# Mutating a nanobody against a SnoaL-like polyketide cyclase

The target was a SnoaL-like polyketide cyclase from Burkholderia.

Target sequence: MEDTMIAVVRSLYTDVFDTGNCPAVNNHYHDDAVCHFNGKDLSVESLKSSMRDFVAAHSDIRTTIESVFASGDRTFARLVRDVTEKESGRSRRINIMVEKRFVGDKVKELWFMVDDDQYRNTWAR

Starting nanobody, numbered sequentially along the chain: QLQLVESGGGLVQAGGSMRLSCAASRNLGDFYTGWHRQAPGKQRELVAKIEDERITYADSVKGRFTISRDNTKNTVYLQMNSLKVEDTAVYYCAARDILGGVLYWGQGTQVTVSS

Co-folded model of the target and the binder:
């Protein structure tokens, strides 16, 4: 079970998020999964929509898994994502921490934390 | 993708009022939204924004402008009262995706305040 969960986490970044293969999200997330981000509860549909928009706005997307481990029905991952903004040509590095809770072989709940200029800088710029 | 279309701009006399609308191509529940403006020869500046229940205004418009949002109509509004010549600018609707941080802009609507 723990090895299966880690394999799902690795597949999500190498095969789904970094390539923009948004439909494959459905294979790994329950339809009613909940994403917790900065005190806001967002649906799996919101996650998919956000991923689609993110991939459309960036090039050279590469996620490196710095660490990943599982305990019980949970995984914890620390990620670094390198991207280039298509509009500006600027490159940036995003630090990500994510906890996922599984029911069966699919994600039911996740907690998502990022360190990214877009979140630190107000959109007044 | 998200498309934003502003409307309601035009010519108005100083001291007058005007309401801007911004129609979004999809539900705004996953977005922080706001209004910016750009006067001739100046940089674009924040006017007002809504981030969940938090509303923020630029100091220059506090007490005169009111931002609101109707999620059932996918629309953001800017009510502008007691308009001044200094409020003359192109006004842009903006939305930022909460999870991914991608920022979308409308094409802008001109507001001209005459003395």
């Amino acid at each position: 079970m723990e090895d299966t969960m880690i394999a799902v986490v690795r597949s999500l970044y190498t095969d789904v998020f970094d390539t923009g293969n948004c439909p494959a999200v459905n294979n790994h997330y329950h339809d009613d999964a909940v994403c917790h981000f900065n005190g806001k509860d967002l649906s799996v549909e919101s996650l998919k929509s956000s991923m689609r928009d993110f991939v459309a706005a960036h090039s050279d997307i590469r996620t490196t898994i710095e660490s990943v481990f599982a305990s019980g029905d949970r995984t914890f991952a620390r990620l670094v994502r390198d991207v280039t903004e298509k509009e500006s040509g600027r490159s940036r590095r995003i630090n990500i921490m994510v906890e996922k809770r599984f029911v069966g072989d699919k994600v039911k709940e996740l907690w998502f934390m990022v360190d990214d200029d877009q979140y630190r800088n107000t959109w007044a710029r | 993708q998200l498309q934003l279309v502003e409307s309601g701009g035009g010519l108005v006399q100083a001291g007058g009022s005007m309401r801007l609308s911004c129609a979004a191509s999809r539900n705004l529940g996953d977005f922080y939204t706001g209004w910016h403006r750009q006067a001739p020869g100046k940089q674009r500046e924040l006017v007002a924004k809504i981030e969940d229940e938090r509303i923020t205004y630029a100091d220059s418009v506090k007490g005169r402008f009111t931002i609101s949002r109707d999620n059932t109509k996918n629309t953001v509004y800017l009510q502008m009262n007691s308009l001044k010549v200094e409020d003359t600018a192109v006004y842009y609707c903006a939305a930022r995706d909460i999870l991914g941080g991608v920022l979308y802009w409308g094409q802008g609507t001109q507001v001209t305040v005459s003395s």

All structures and binding outcomes here were predicted by computer, and none was measured.

Trial 1. For predicted binding, the nanobody mutations T33I, D52I and I98V were very harmful. D52 in CDR2 had formed a salt bridge with target K40, I98 in CDR3 had rested against target F37 and K40, and T33 in CDR1 had grazed target W123. The variant could not be placed reliably. Losing a charge pair and shortening a hydrophobic side chain were both plausible costs.

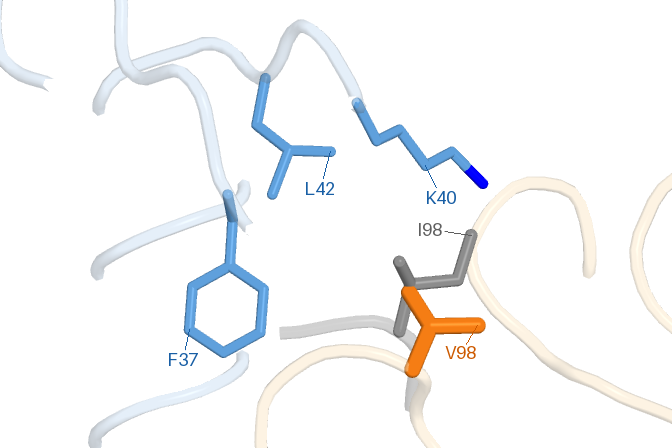
I98V beside target F37, K40 and L42, with the old side chain gray, the new one orange and target residues blue. Throughout, dashed lines are the polar contacts of just the one model drawn; a bond that most other predictions lack is treated as absent in the text.

Trial 2. Binding after F31Y, Y32F and G34H, all in CDR1, was predicted to be much weaker. Y32 had leaned on target W123, while F31 and G34 had only brushed target D53 and W123, respectively. No dependable complex emerged to show whether the hydroxyl changes or the bulk of histidine mattered.

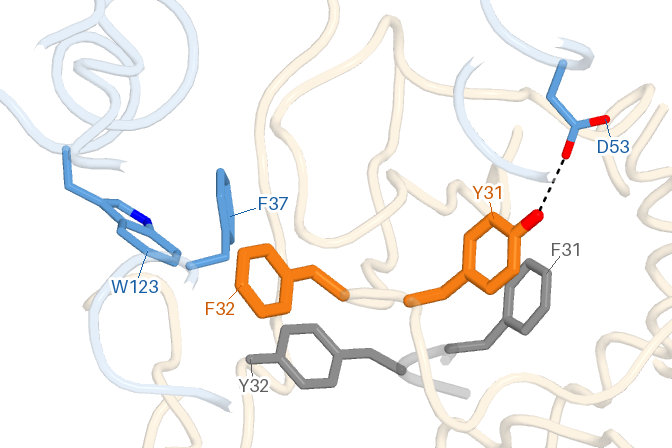
Y32F and F31Y with target F37, D53 and W123.

Trial 3. Next came G101R in CDR3, which hurt predicted binding. The glycine had made slight contact with target Y119, and the variant's placement was uncertain. Since this mutation stood alone, it suggested that the position needed glycine's small size or backbone freedom, or disfavored a positive charge.

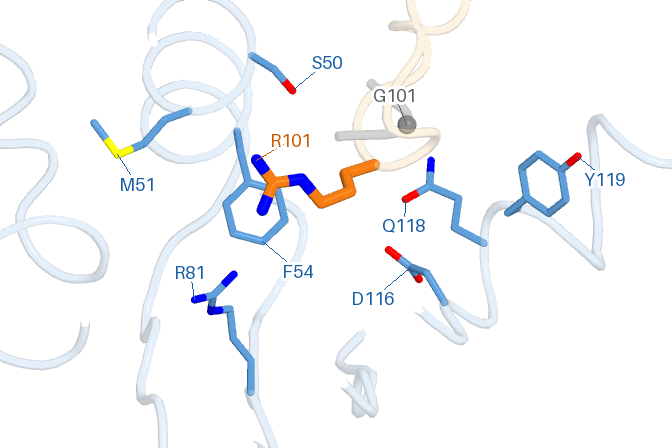
G101R among target residues including F54, R81 and Y119.

Trial 4. As a result of K49R, A95V and G100Y, computed affinity fell sharply. K49 in CDR2 had lain against target W123, which A95 in CDR3 had just reached, and the backbone of G100 had hydrogen-bonded to target S50. All three replacements were larger, so crowding was possible, but there was no trustworthy structure to check.

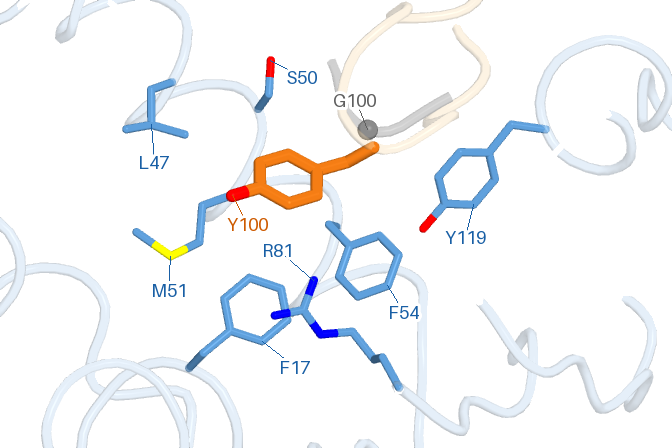
G100Y with target residues including F17, S50 and F54.

Trial 5. For modelled binding, V102Y in CDR3 was very damaging. Valine had sat against A57 on a target helix, whereas the tyrosine variant found no convincing fit. A compact hydrophobic group probably suited this spot better than a long aromatic one.

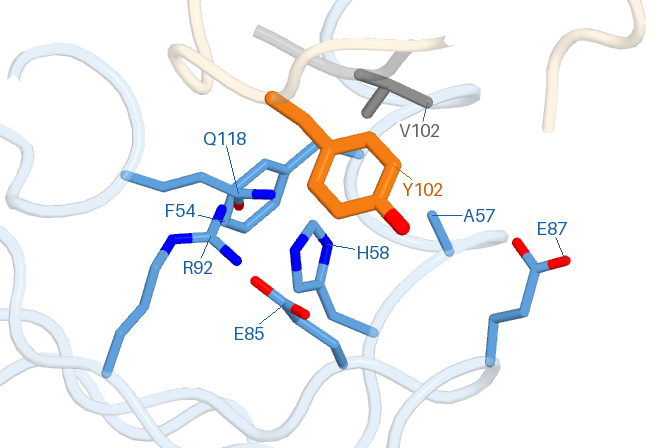
V102Y near target F54, A57 and H58.

Trial 6. Predicted binding after the CDR1 mutations D30N, F31W and G34N was far weaker. D30 had touched and hydrogen-bonded to target S46, while the other two had scarcely met the target. Asparagine can still form hydrogen bonds, and without a reliable complex the loss could not be assigned to the missing charge or the added bulk.

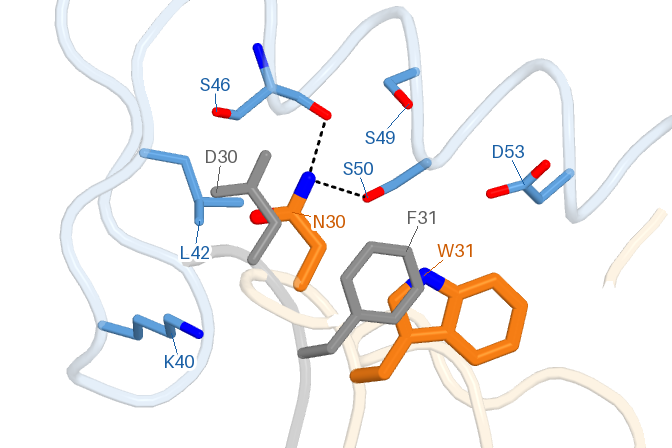
D30N and F31W near target S46, S49 and D53.

Trial 7. This trial combined R26Y and G34L in CDR1 with G100Q in CDR3, and they badly hurt predicted binding. R26 had offered a hydrogen bond to target S49 and a salt bridge to target D53. Tyrosine could not supply that charge, and two flexible glycines were lost with it. The new contacts were too uncertain to separate these effects.

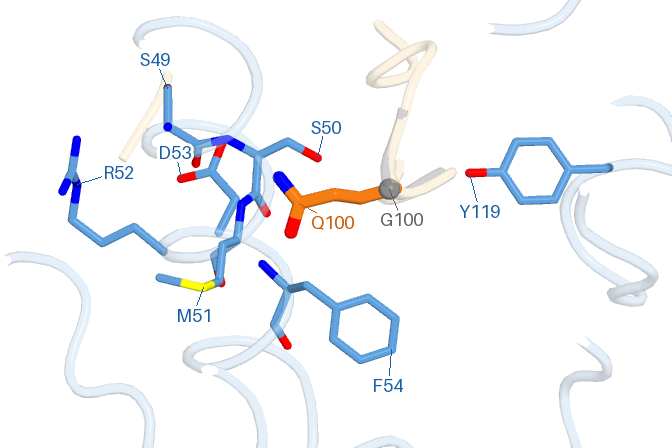
G100Q, with the variant laid onto the earlier design's pose, near target S50, F54 and Y119.

Trial 8. As a result of A94L, R96Q and L99I in CDR3, predicted affinity increased. L94 kept contact with target W123 using a larger hydrophobic group. R96 had touched W123 and hydrogen-bonded to the target backbone at Q118; Q96 lay against target Y119 and W123 and hydrogen-bonded to the latter, while binder E51 lost its own bond to W123. I99 retained target F37, L42, L47 and S50, exchanging C35 and a backbone bond to Y119 for contacts with S46 and F112. This trial could not divide the credit, and all three mutations were carried forward.

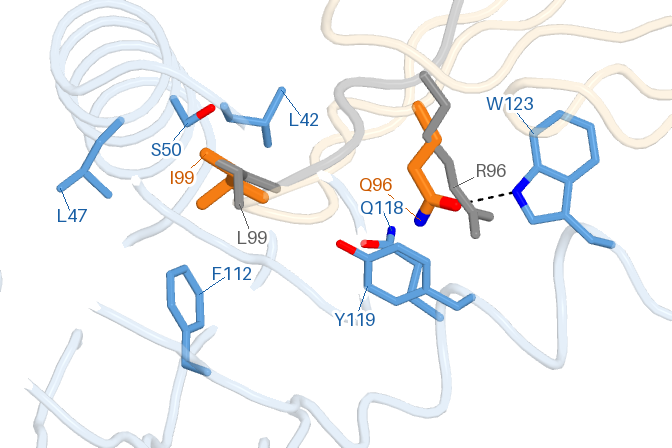
L99I and R96Q with target residues including L42, F112, Y119 and W123.

Trial 9. For predicted binding, L94V, V102D and L103T were very harmful relative to the new best design so far. These CDR3 residues had covered target W123, F54 with A57, and T122, respectively. The variant had no reliable placement, but each mutation removed hydrophobic surface, a likely reason for the decline.

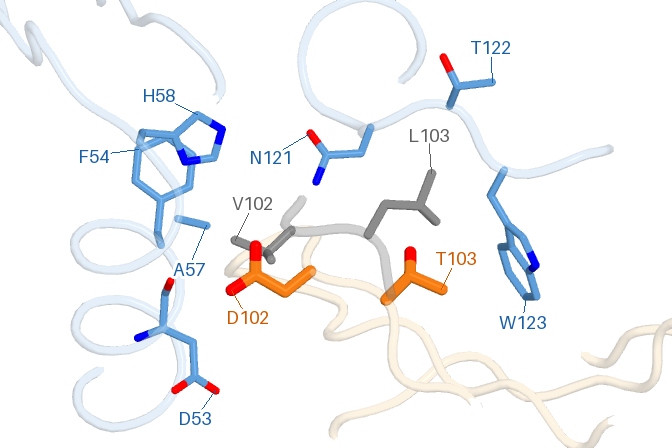
V102D and L103T near target F54, A57 and T122.

Trial 10. Binding after the reversion Q96R was computed to be weaker. Arginine still contacted target Y119 and W123 but lacked glutamine's hydrogen bond to W123. Binder E51 regained its bond to that tryptophan, apparently without compensating. This isolated glutamine as the better of the two residues in this background.

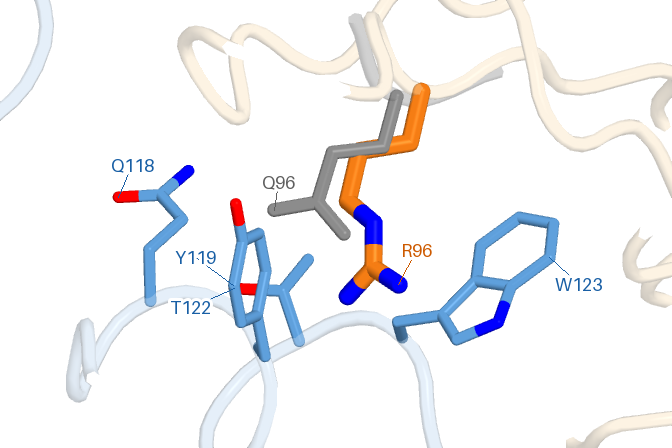
Q96R with target Q118, Y119, T122 and W123.

Trial 11. Then came Q96L, which hurt predicted binding. Leucine likewise met target Y119 and W123 without the hydrogen bond, and binder E51 again bonded to W123. Binder D30, D52 and D97 also lost packing contacts. Together, the two replacements suggested that glutamine's neutral, polar amide offered something beyond filling space.

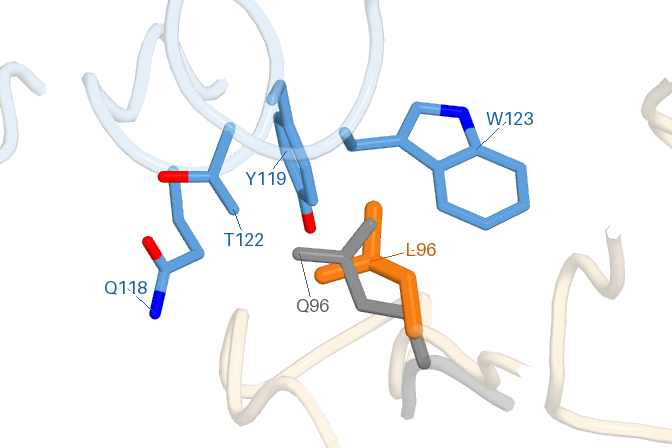
Q96L beside target Q118, Y119, T122 and W123.

Trial 12. As a result of A58W in CDR2 and G100Y and Y104K in CDR3, expected affinity decreased. W58 newly reached target R125, and Y100 nestled against target F17, L47, S50, M51, F54 and F112, where glycine had made little contact. However, K104 lost tyrosine's hydrogen bond to target D53, and binder I99 and V102 let go of target F37 and A57, respectively. The new contacts may have been worth less than those lost.

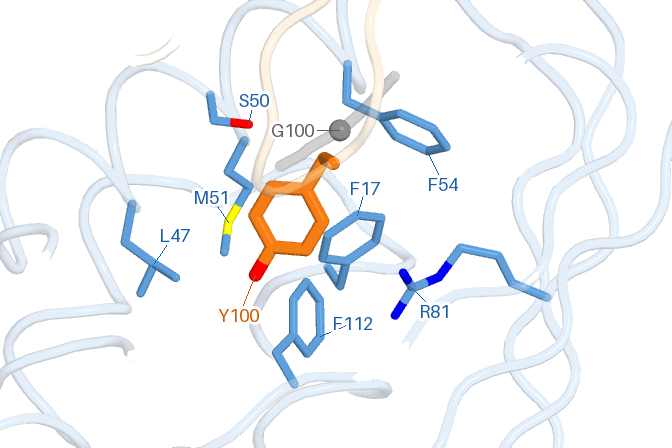
G100Y among target F17, L47, S50, M51, F54, R81 and F112.

Trial 13. For computed binding, L94D, I98V and G100Q in CDR3 were highly detrimental. L94 had rested on target W123, and I98 on target F37 and K40, while G100 had made only glancing contacts. No credible complex was obtained. Burying aspartate beside tryptophan would cost favorable interactions with water, although the other mutations could also have contributed.

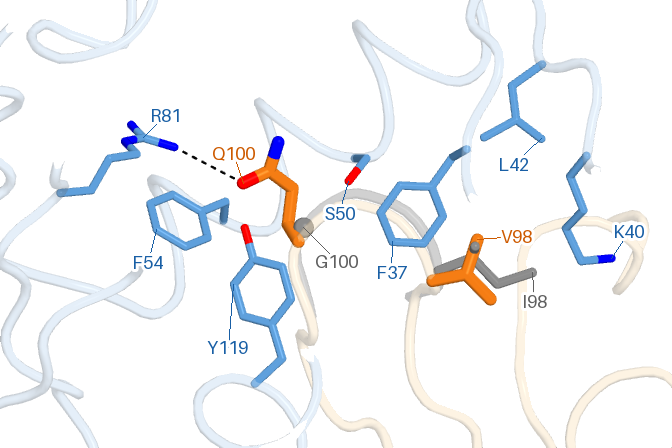
G100Q and I98V near target F37, K40, S50 and Y119.

Trial 14. Predicted binding after G34L in CDR1 and T56E and Y57R in CDR2 was weaker. Position 34 went from grazing target W123 to grazing T122, E56 just reached W123, and position 57 stayed off the interface. Meanwhile, binder Y32 and D52 lost their packing against target W123 and K40, respectively, so the harm may have been indirect.

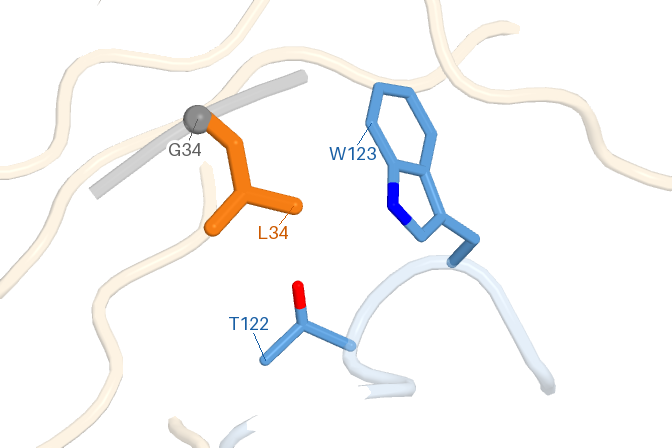
G34L with target T122 and W123.

Trial 15. Next were R26Q in CDR1, T56N in CDR2 and D97R in CDR3, which helped predicted binding. D97 had hydrogen-bonded to target S50 but held its negative charge near target D53. R97 formed a salt bridge with D53 and lay along target S49 and S50, while the backbones of binder I99 and G100 gained bonds to target S50 and Y119, respectively. Q26 gave up arginine's contacts, including its own bridge to D53, and position 56 had no lasting contact either way. Turning repulsion into attraction was the likeliest explanation, though it was not tested alone. All three mutations were kept.

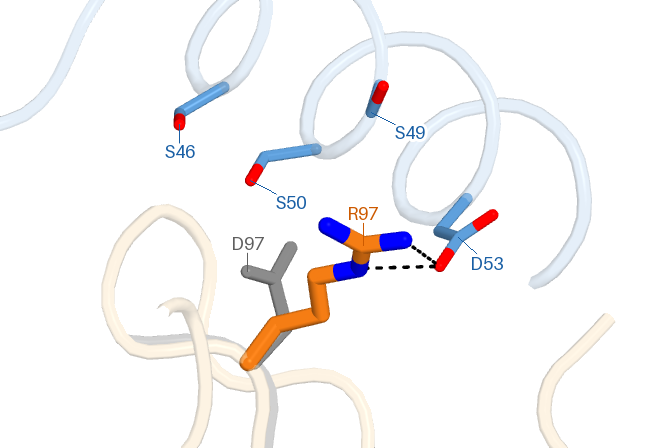
D97R with target S46, S49, S50 and D53.

Trial 16. As a result of G34P, Q96D and L103M, modelled affinity dropped steeply. D96 made a salt bridge with target R120 but abandoned target Y119 and W123, as did binder Y32. M103 only brushed target N121, whereas leucine had rested on T122, and P34 made no stable contact. A new charge pair apparently could not replace the aromatic contacts, and proline may also have distorted the backbone.

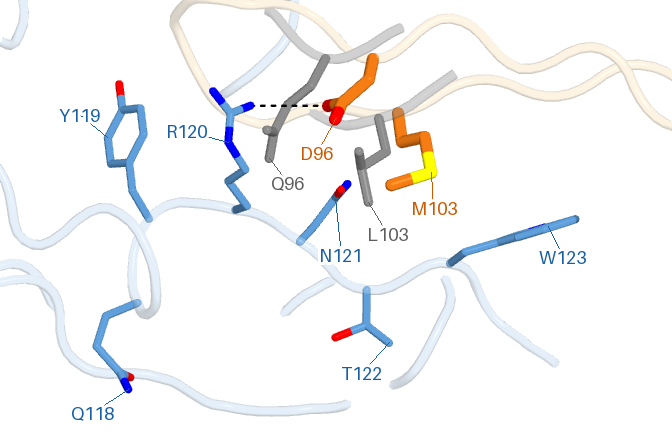
Q96D and L103M near target Y119, R120, T122 and W123.

Trial 17. For predicted binding, L94W, Q96L and G100S in CDR3 were harmful. W94 stayed against target W123, but L96 left it, touching target Q118 and Y119. S100 met target S50 and F54 while losing glycine's backbone bond to Y119. Binder L103 and W105 gained contact with W123 as binder Y32 lost it. Removing the Q96 amide probably contributed, given trial 11.

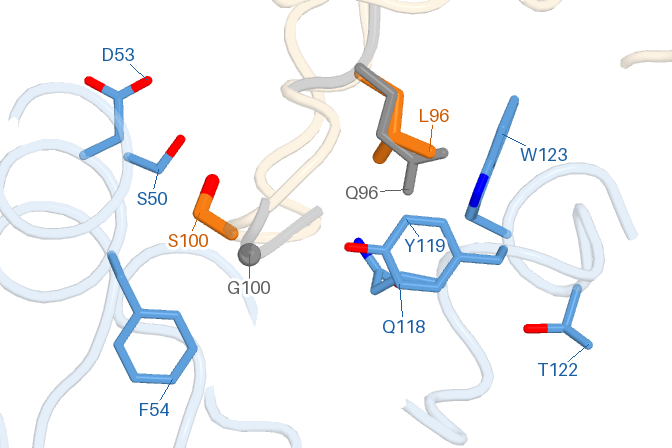
G100S and Q96L near target S50, F54, Y119 and W123.

Trial 18. Binding after L103A in CDR3 was predicted to be stronger. Leucine had pressed against target T122, which alanine hardly reached. Instead, binder L94 gained contact with T122 and Q96 hydrogen-bonded to it. The binder's framework H36 moved its hydrogen bond from the backbone of target T122 to that of R125, although binder Y32 lost contact with W123. The smaller side chain seemed to let its neighbors fit better, and it joined the best design so far.

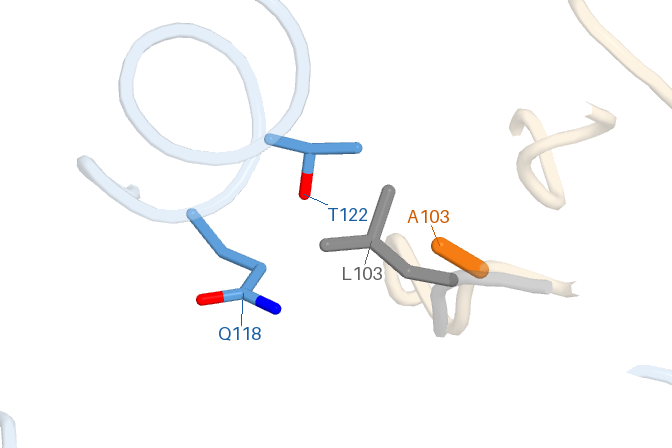
L103A with target Q118 and T122.

Trial 19. This trial brought G29D in CDR1 together with L94A and R97L in CDR3, which greatly hurt predicted binding. L97 touched target S46 and S50 but could not keep the salt bridge to D53. A94 retained target W123 but lost T122, and D29 lost glycine's faint contact with target L42. The nanobody shifted, its D30 gaining bonds to target S43 while its Y32, H36 and L46 lost contacts. Removing anchors on two target helices plausibly allowed that movement.

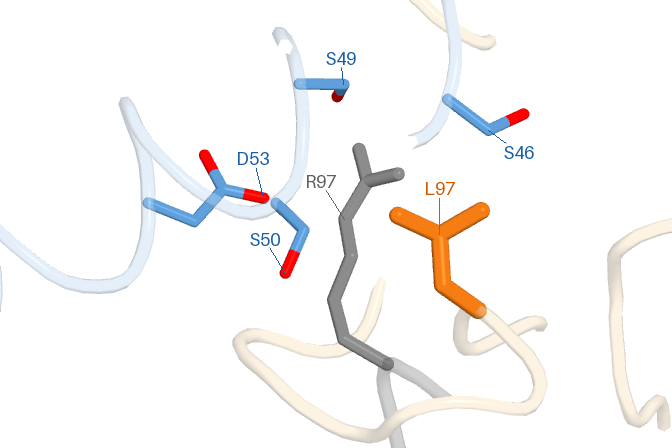
R97L beside target S46, S49, S50 and D53.

The best design overall came from trial 18 and carried R26Q, T56N, A94L, R96Q, D97R, L99I and L103A. It was predicted to bind far better than the starting nanobody, with a confidently modelled interface.

Final sequence: QLQLVESGGGLVQAGGSMRLSCAASQNLGDFYTGWHRQAPGKQRELVAKIEDERINYADSVKGRFTISRDNTKNTVYLQMNSLKVEDTAVYYCLAQRIIGGVAYWGQGTQVTVSS

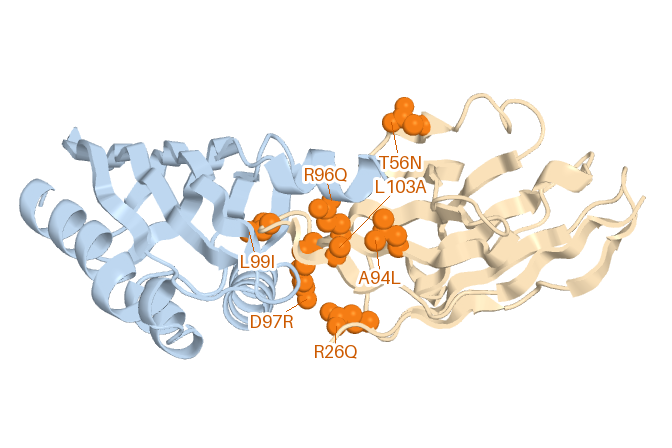
The whole final complex, with the target pale blue, the binder pale orange and side chains that differ from the start as orange spheres.

The predictions favored an interface carried mainly by CDR3. Around target Y119, T122 and W123, they favored a hydrophobic leucine at binder position 94, a hydrogen-bonding glutamine at 96 and a small alanine at 103, the last two supported by single mutations. Binder Y32, H36, L46 and K49 completed that surface.

Against target F37, L42 and L47, the favored design used branched hydrophobic residues, I98 and I99. Along the target helix bearing D53 and A57, it placed a positive charge at binder position 97, a compact valine at 102 and a hydrogen-bonding tyrosine at 104. Binder G100 and G101 offered backbone bonds to target Y119, while binder D30 and D52 paired with target S46 and K40, respectively.

The predictions disfavored arginine at binder position 101, tyrosine at 102, and arginine or leucine at 96. On the less direct evidence of combined mutations, they also disfavored replacing the glycines at 34 and 100, shortening I98, shrinking or charging L94, and removing the positive charge at 97. Added contacts were no advantage in themselves when established ones were lost in exchange.